# Shaping a minibinder for an iron-sulfur subunit

A tyrosine on a short strand marks this site on the L-aspartate semialdehyde sulfurtransferase iron-sulfur subunit of Methanocaldococcus jannaschii. Nearby loops carry cysteines, acidic residues and a proline-phenylalanine pair.

Target sequence: MRKRVYYWTDSEHINKPVISDTILNTGVKINILKAKVEPQEAFLILELFGSKETIEKALNYLSKFGEVEEISKVIKRDLEKCVHCGCCITQCPINVIYMDEDYNVVFKEEDCVGCKNCLKACPFKAIEIFE

Starting 94-residue minibinder: HNPNKIKIKKIKELIKELKKIEGENVMEDLKILLKKLIKKVEDLEDETIRIILSRAQMKIDYRISTGKIKEEIKKEFLLIMHNIMKYIIEVLEN

Here is the predicted structure of the unmutated complex.
Amino acid sequence: MRKRVYYWTDSEHINKPVISDTILNTGVKINILKAKVEPQEAFLILELFGSKETIEKALNYLSKFGEVEEISKVIKRDLEKCVHCGCCITQCPINVIYMDEDYNVVFKEEDCVGCKNCLKACPFKAIEIFE
Amino acid sequence: HNPNKIKIKKIKELIKELKKIEGENVMEDLKILLKKLIKKVEDLEDETIRIILSRAQMKIDYRISTGKIKEEIKKEFLLIMHNIMKYIIEVLEN
Repeated sequence: MRKRVYYWTDSEHINKPVISDTILNTGVKINILKAKVEPQEAFLILELFGSKETIEKALNYLSKFGEVEEISKVIKRDLEKCVHCGCCITQCPINVIYMDEDYNVVFKEEDCVGCKNCLKACPFKAIEIFE
Repeated sequence: HNPNKIKIKKIKELIKELKKIEGENVMEDLKILLKKLIKKVEDLEDETIRIILSRAQMKIDYRISTGKIKEEIKKEFLLIMHNIMKYIIEVLEN
């Protein structure tokens, strides 16, 4: 299974090896999709791989040292409304939207984290996010 | 009172032209129609509209250059052009 989460930690826990300890204690595999680390806090987008039970154990462990928010949002595009203008491309902070060689706008929907920036930028309201 | 009433009327006339486009020359007819639309809104200072029209022009020009066009692609571009014209009318009605 694969699950994506937002993770926040503060100055109290920023000096702990939380990611390493989580892996060692649970056996979960973790991919870091984004990291913003400041002296007083850290924000991460994590991708967890394992069984349902392993992922649940990992989320419980992570929550002891910070805040976890599961990313369960589903992004969809209405291809009847989309005119492939590309206004959404620059609004995606993790670059899951691009224009192909045929001038079609393409979404890597499985990589989306549901930030809604692209939804707000679409002049044709072709983008929906389901929670 | 809307100062864009004449532009809106002219774009609605282009929508009527769009509904008549069919057959083997759809993409070439859409290119001509898009040029007419661009000219009717060329004095409009709206960056989003400029981007939309530029990308539509590039997409149409590319498809014409690739040769024979499937019917589902023609239907797609007819819908794209219709959506663009409706959006511009909505902007002008604000």

The binder meets the site with helices 3 and 4, and each mutant is made from, and compared with, the best design so far. All structures and changes in binding are predicted rather than measured.

## The interface rim and the cysteine loop

Problem: In R63Y/E76Q/I80L, binder R63 on helix 3 starts out grazing target D102 and N104. On helix 4, E76 grazes target H84 and N104, and I80 rests on target V83. How well does this mutant bind?

Solution: Slightly less well, by prediction. Y63 lies against target D102, Q76 has no lasting partner, and L80 keeps V83. Binder K59 and K68 gain polar bonds to D102, but R55 loses target M99 and K59 loses target H84. Those losses may outweigh the gains.

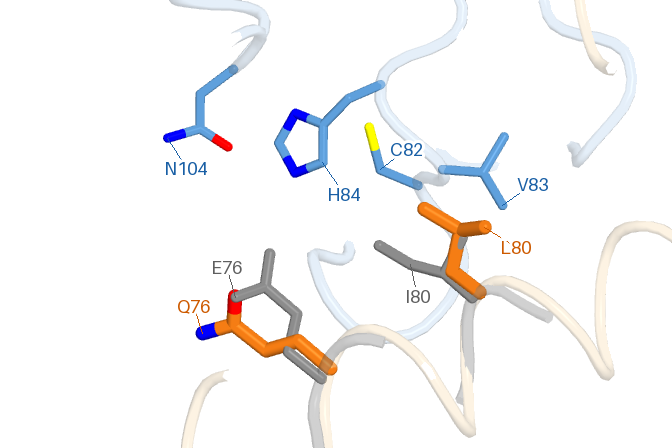
I80L and E76Q near target V83, H84 and N104, with old side chains gray, new ones orange and target residues blue. These views use one predicted model apiece and draw its polar contacts as dashes; the text goes by what most predictions agree on, which may be fewer bonds.

Problem: R55V/K59H/I84L replaces binder R55, which touches target C85 and M99, and I84, which touches target V83. Binder K59 lies against target H84 and Y103 and hydrogen-bonds to N104 and the Y103 backbone. Would dropping this mutant mean missing a better binder?

Solution: No, drop it; predicted binding declines. V55 keeps only C85, while L84 adds target F124. H59 still touches Y103 but leaves H84 and trades its hydrogen bonds for one to the target D102 backbone. The shorter side chains at 55 and 59 may lack reach, and new polar bonds elsewhere do not compensate.

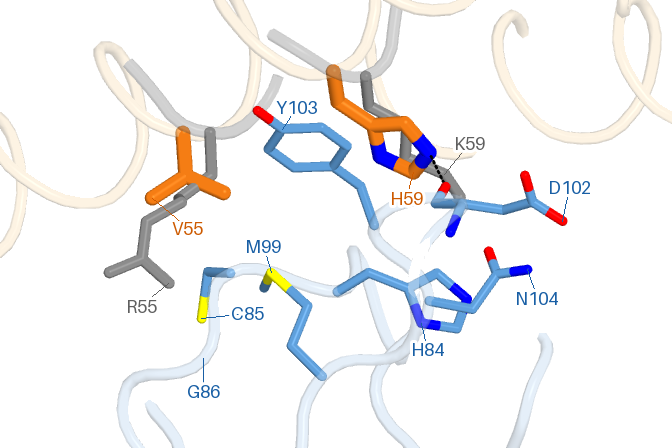
K59H and R55V beside target H84, C85, M99, D102, Y103 and N104.

Problem: Binder E76 only brushes target H84 and N104. Is binding gained or reduced with E76L?

Solution: Greatly reduced in the prediction, which gives no reliable binding position. The sparse contacts of E76 do not explain this. Glutamine here accompanied only a slight decline, so polarity may matter more than charge.

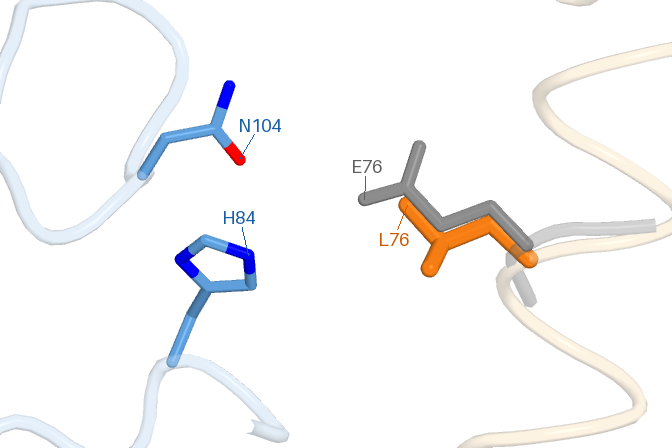
E76L with target H84 and N104.

## The proline-phenylalanine patch and its neighbors

Problem: On helix 3, binder I51 skims target C85 and C87, and I52 sits against target C85, P123 and F124. On helix 4, I84 meets target V83. Which way does affinity move with I51F/I52V/I84V?

Solution: Computed affinity stays about where it is. F51 settles against target G86 and C87, V52 loses P123, and V84 keeps V83. The added ring may offset the smaller valines. The edits are not carried forward.

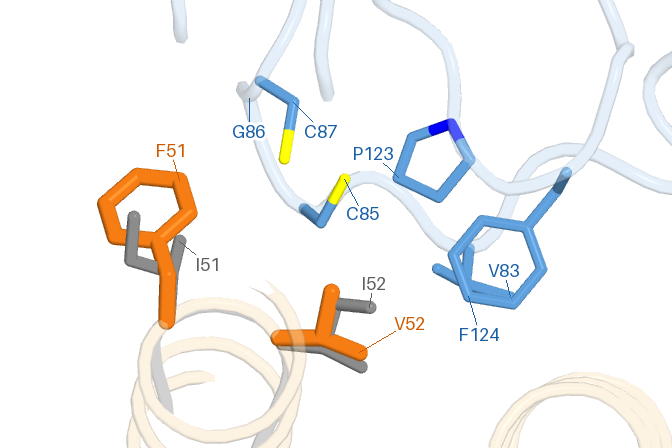
I52V and I51F near target C85, G86, C87, P123 and F124.

Problem: I52A/L79K/Y87F changes binder I52 again, along with L79 and Y87 on helix 4. L79 touches target E80, and Y87 covers target P123 and F124. How well does this mutant bind?

Solution: Far less well, by prediction, and its placement is uncertain. Alanine may leave the nonpolar patch poorly covered, though the added charge and lost hydroxyl could also contribute.

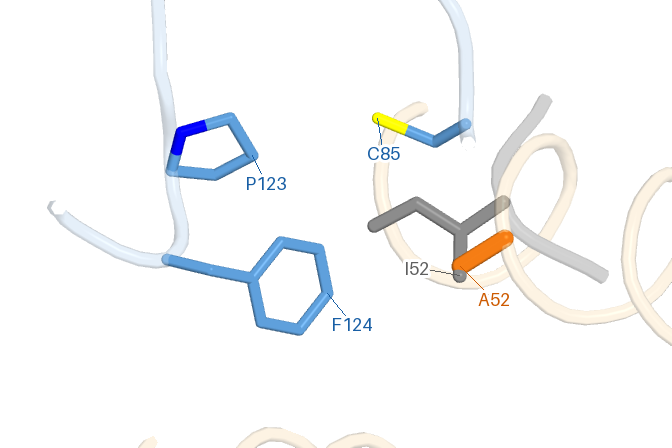
I52A with target C85, P123 and F124.

## The strand tyrosine and the flanking loops

Problem: Binder M58 on helix 3 lies against target Y103. Would leaving out M58E mean missing a better binder?

Solution: No; modelled binding falls sharply, with no dependable arrangement of the complex. Methionine suits an aromatic surface, whereas glutamate is costly to shield from water and may also be repelled by target D102.

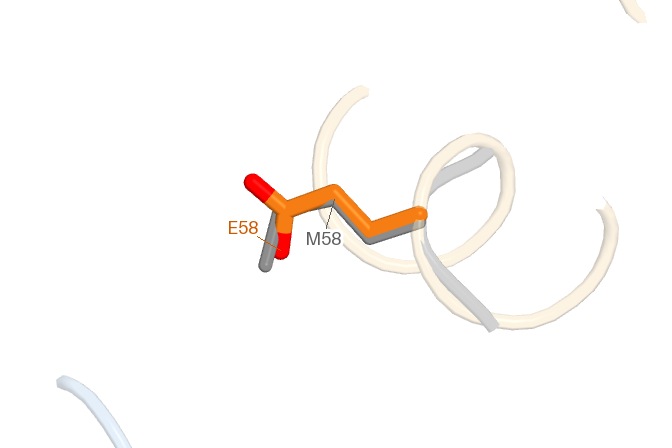
M58E with the old binder laid onto the new pose and no target residue close enough to draw.

Problem: I52S/R55S/N83R alters binder I52 and R55, which share target C85. It also replaces N83 on helix 4, which touches target F124 and hydrogen-bonds to the target E80 backbone. Is binding gained or reduced?

Solution: Predicted binding is greatly reduced, and the new contacts cannot be trusted. The serines remove much nonpolar surface, and arginine may not fit where asparagine does, but these effects cannot be separated.

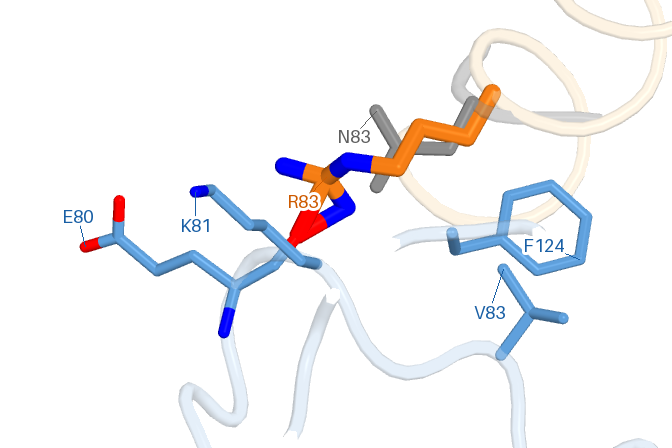
N83R with target E80, K81, V83 and F124.

Problem: Binder I80 rests on target V83 in the cysteine loop. Which way does affinity move with I80M?

Solution: Slightly downward, as computed. M80 still meets V83, but binder K59 loses its hydrogen bond to the target Y103 backbone. The longer, more flexible side chain may shift how the helices sit.

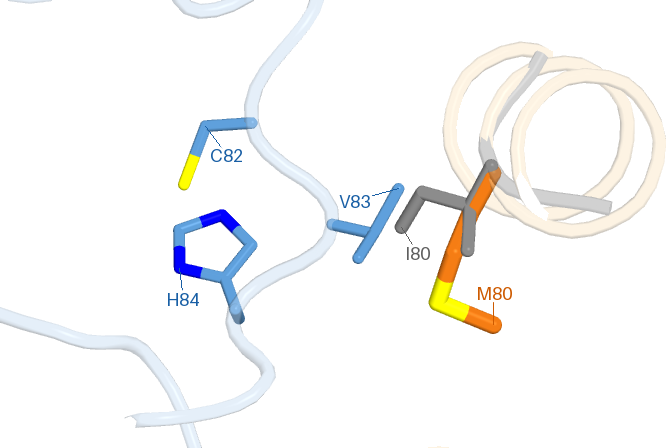
I80M beside target C82, V83 and H84.

Problem: Binder Y62 on helix 3 hydrogen-bonds to target D102 and leans on both D102 and Y103. After Y62H, how well does this binder bind?

Solution: Better, by prediction, and it replaces the start as the best design so far. H62 keeps the same contacts while binder K59 loses its bond to the Y103 backbone, so contacts do not explain the gain. A smaller polar ring may suit this acidic edge.

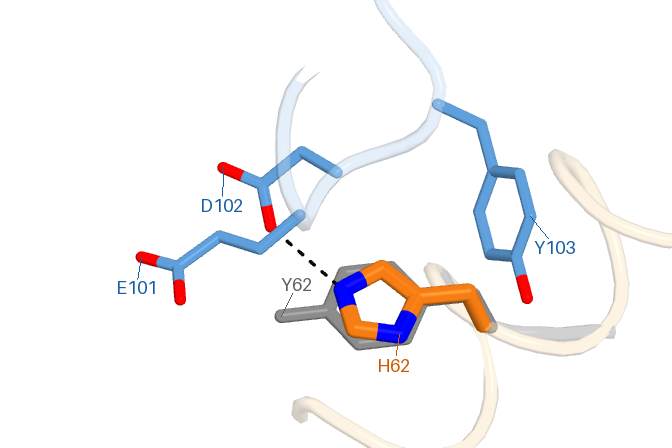
Y62H beside target E101, D102 and Y103.

## Between the loop valine and the strand

Problem: With H62 in place, I80V shortens the binder isoleucine that touches target V83. Would dropping it mean missing a better binder?

Solution: No; binding is expected to decline. V80 keeps V83, but binder R55 loses target M99 and binder N83 loses target F124. This again suggests that position 80 influences how the whole binder sits.

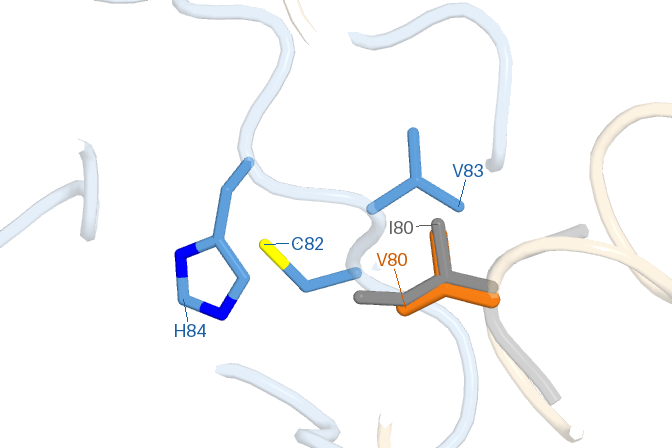
I80V beside target C82, V83 and H84.

Problem: Binder K59 now touches target H84 and Y103 and bonds to N104, while binder L79 and I80 meet target E80 and V83, respectively. Is binding gained or reduced with K59R/L79R/I80N?

Solution: Slightly gained in the prediction, and all three edits carry forward. R59 restores the Y103 backbone bond, R79 forms a salt bridge with E80, and N80 stays against V83. Binder E76 also hydrogen-bonds to target H84. Better polar pairing is a plausible cause, but no single edit can take the credit.

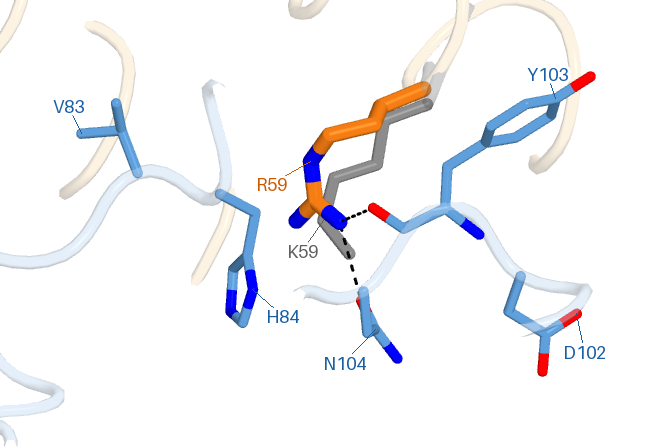
K59R among target V83, H84, D102, Y103 and N104.

Problem: Binder R55 on helix 3 lies across target C85 and M99. Which way does affinity move with R55M?

Solution: Slightly upward, as modelled, giving a new best design so far. M55 keeps both partners and adds target Y103. Methionine probably offers enough length without bringing a charge to this largely nonpolar surface.

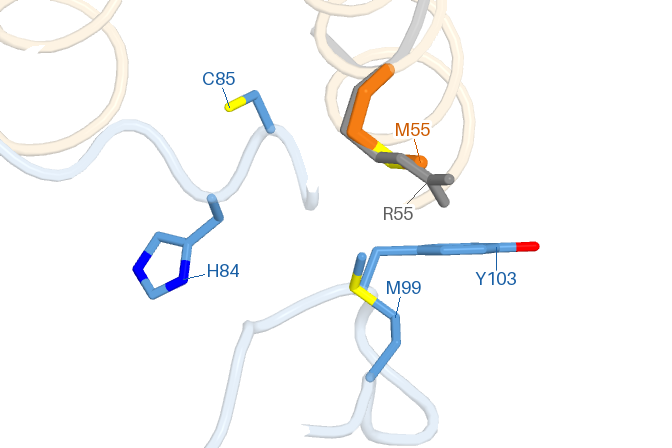
R55M near target H84, C85, M99 and Y103.

Problem: T48W/M58Y/R59F runs along helix 3. Binder T48 touches target P123, M58 touches target Y103, and R59 engages target H84, Y103 and N104. How well does this mutant bind?

Solution: Far less well, by prediction, and no credible complex emerges. The aromatic rings may crowd the interface, and phenylalanine cannot make arginine's hydrogen bonds. The share of each edit is unknown.

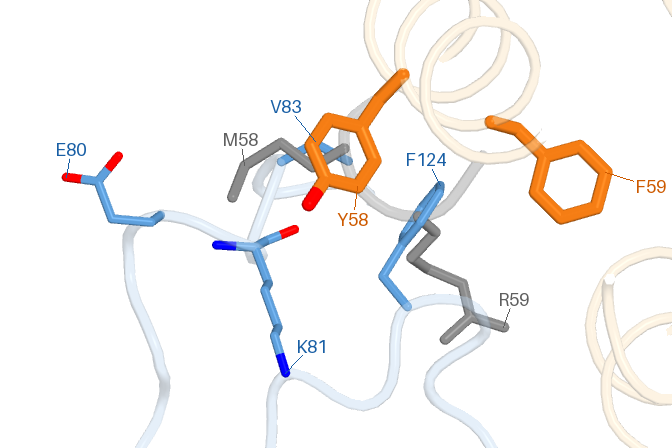
R59F and M58Y with target E80, K81, V83 and F124, the old binder laid onto the new pose.

Problem: Binder N80 sits against target V83. Would passing over N80H mean missing a better binder?

Solution: No, predicted binding is about the same, so N80 stays. H80 keeps V83 and hydrogen-bonds to the target C82 backbone, while binder R79 bonds to the backbones of target L79 and E80. These bonds may only repay the cost of displacing water.

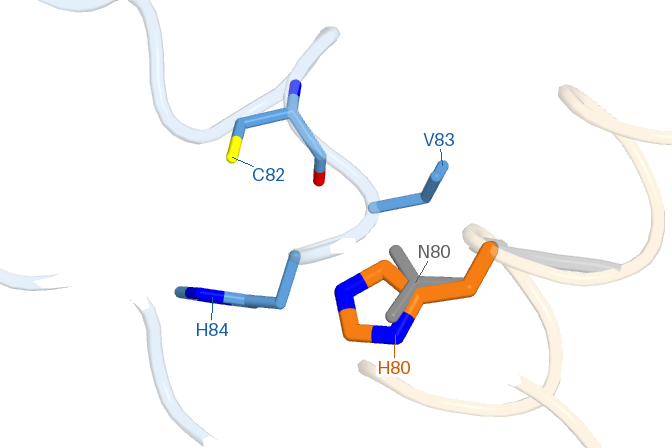
N80H beside target C82, V83 and H84.

## The whole interface

The best design overall carries R55M/K59R/Y62H/L79R/I80N. It is predicted to bind far better than the start, with moderate confidence in the modelled interface.

Final sequence: HNPNKIKIKKIKELIKELKKIEGENVMEDLKILLKKLIKKVEDLEDETIRIILSMAQMRIDHRISTGKIKEEIKKEFLRNMHNIMKYIIEVLEN

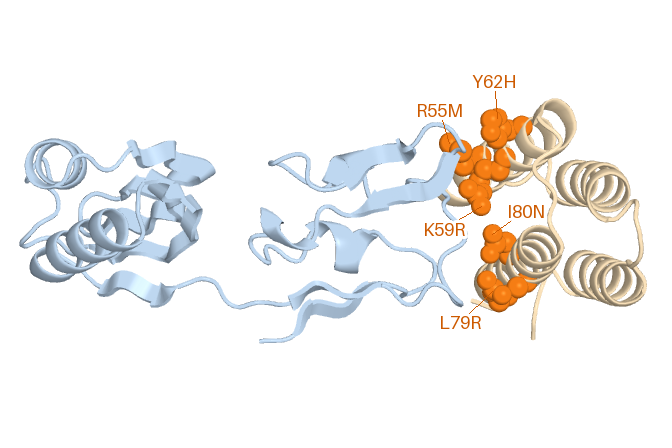
The final complex, with the target pale blue, the binder pale orange and side chains that differ from the start as orange spheres.

On binder helix 3, the predictions favor methionines at 55 and 58 against target Y103, a long hydrogen-bond donor at 59 reaching N104, and histidine at 62 beside D102. Binder I52 and Y87 cover target P123 and F124, and N83 bonds to the target E80 backbone, though these positions are only tested in combination.

On helix 4, position 76 appears to need polarity. Arginine is accepted at 79 beside target E80, although its salt bridge is not seen consistently. Asparagine and histidine fare alike at 80, while valine and, slightly, methionine fall behind isoleucine.

The predictions argue against glutamate at 58, leucine at 76, and combinations that shrink 52 to alanine or serine or load 48, 58 and 59 with aromatic rings.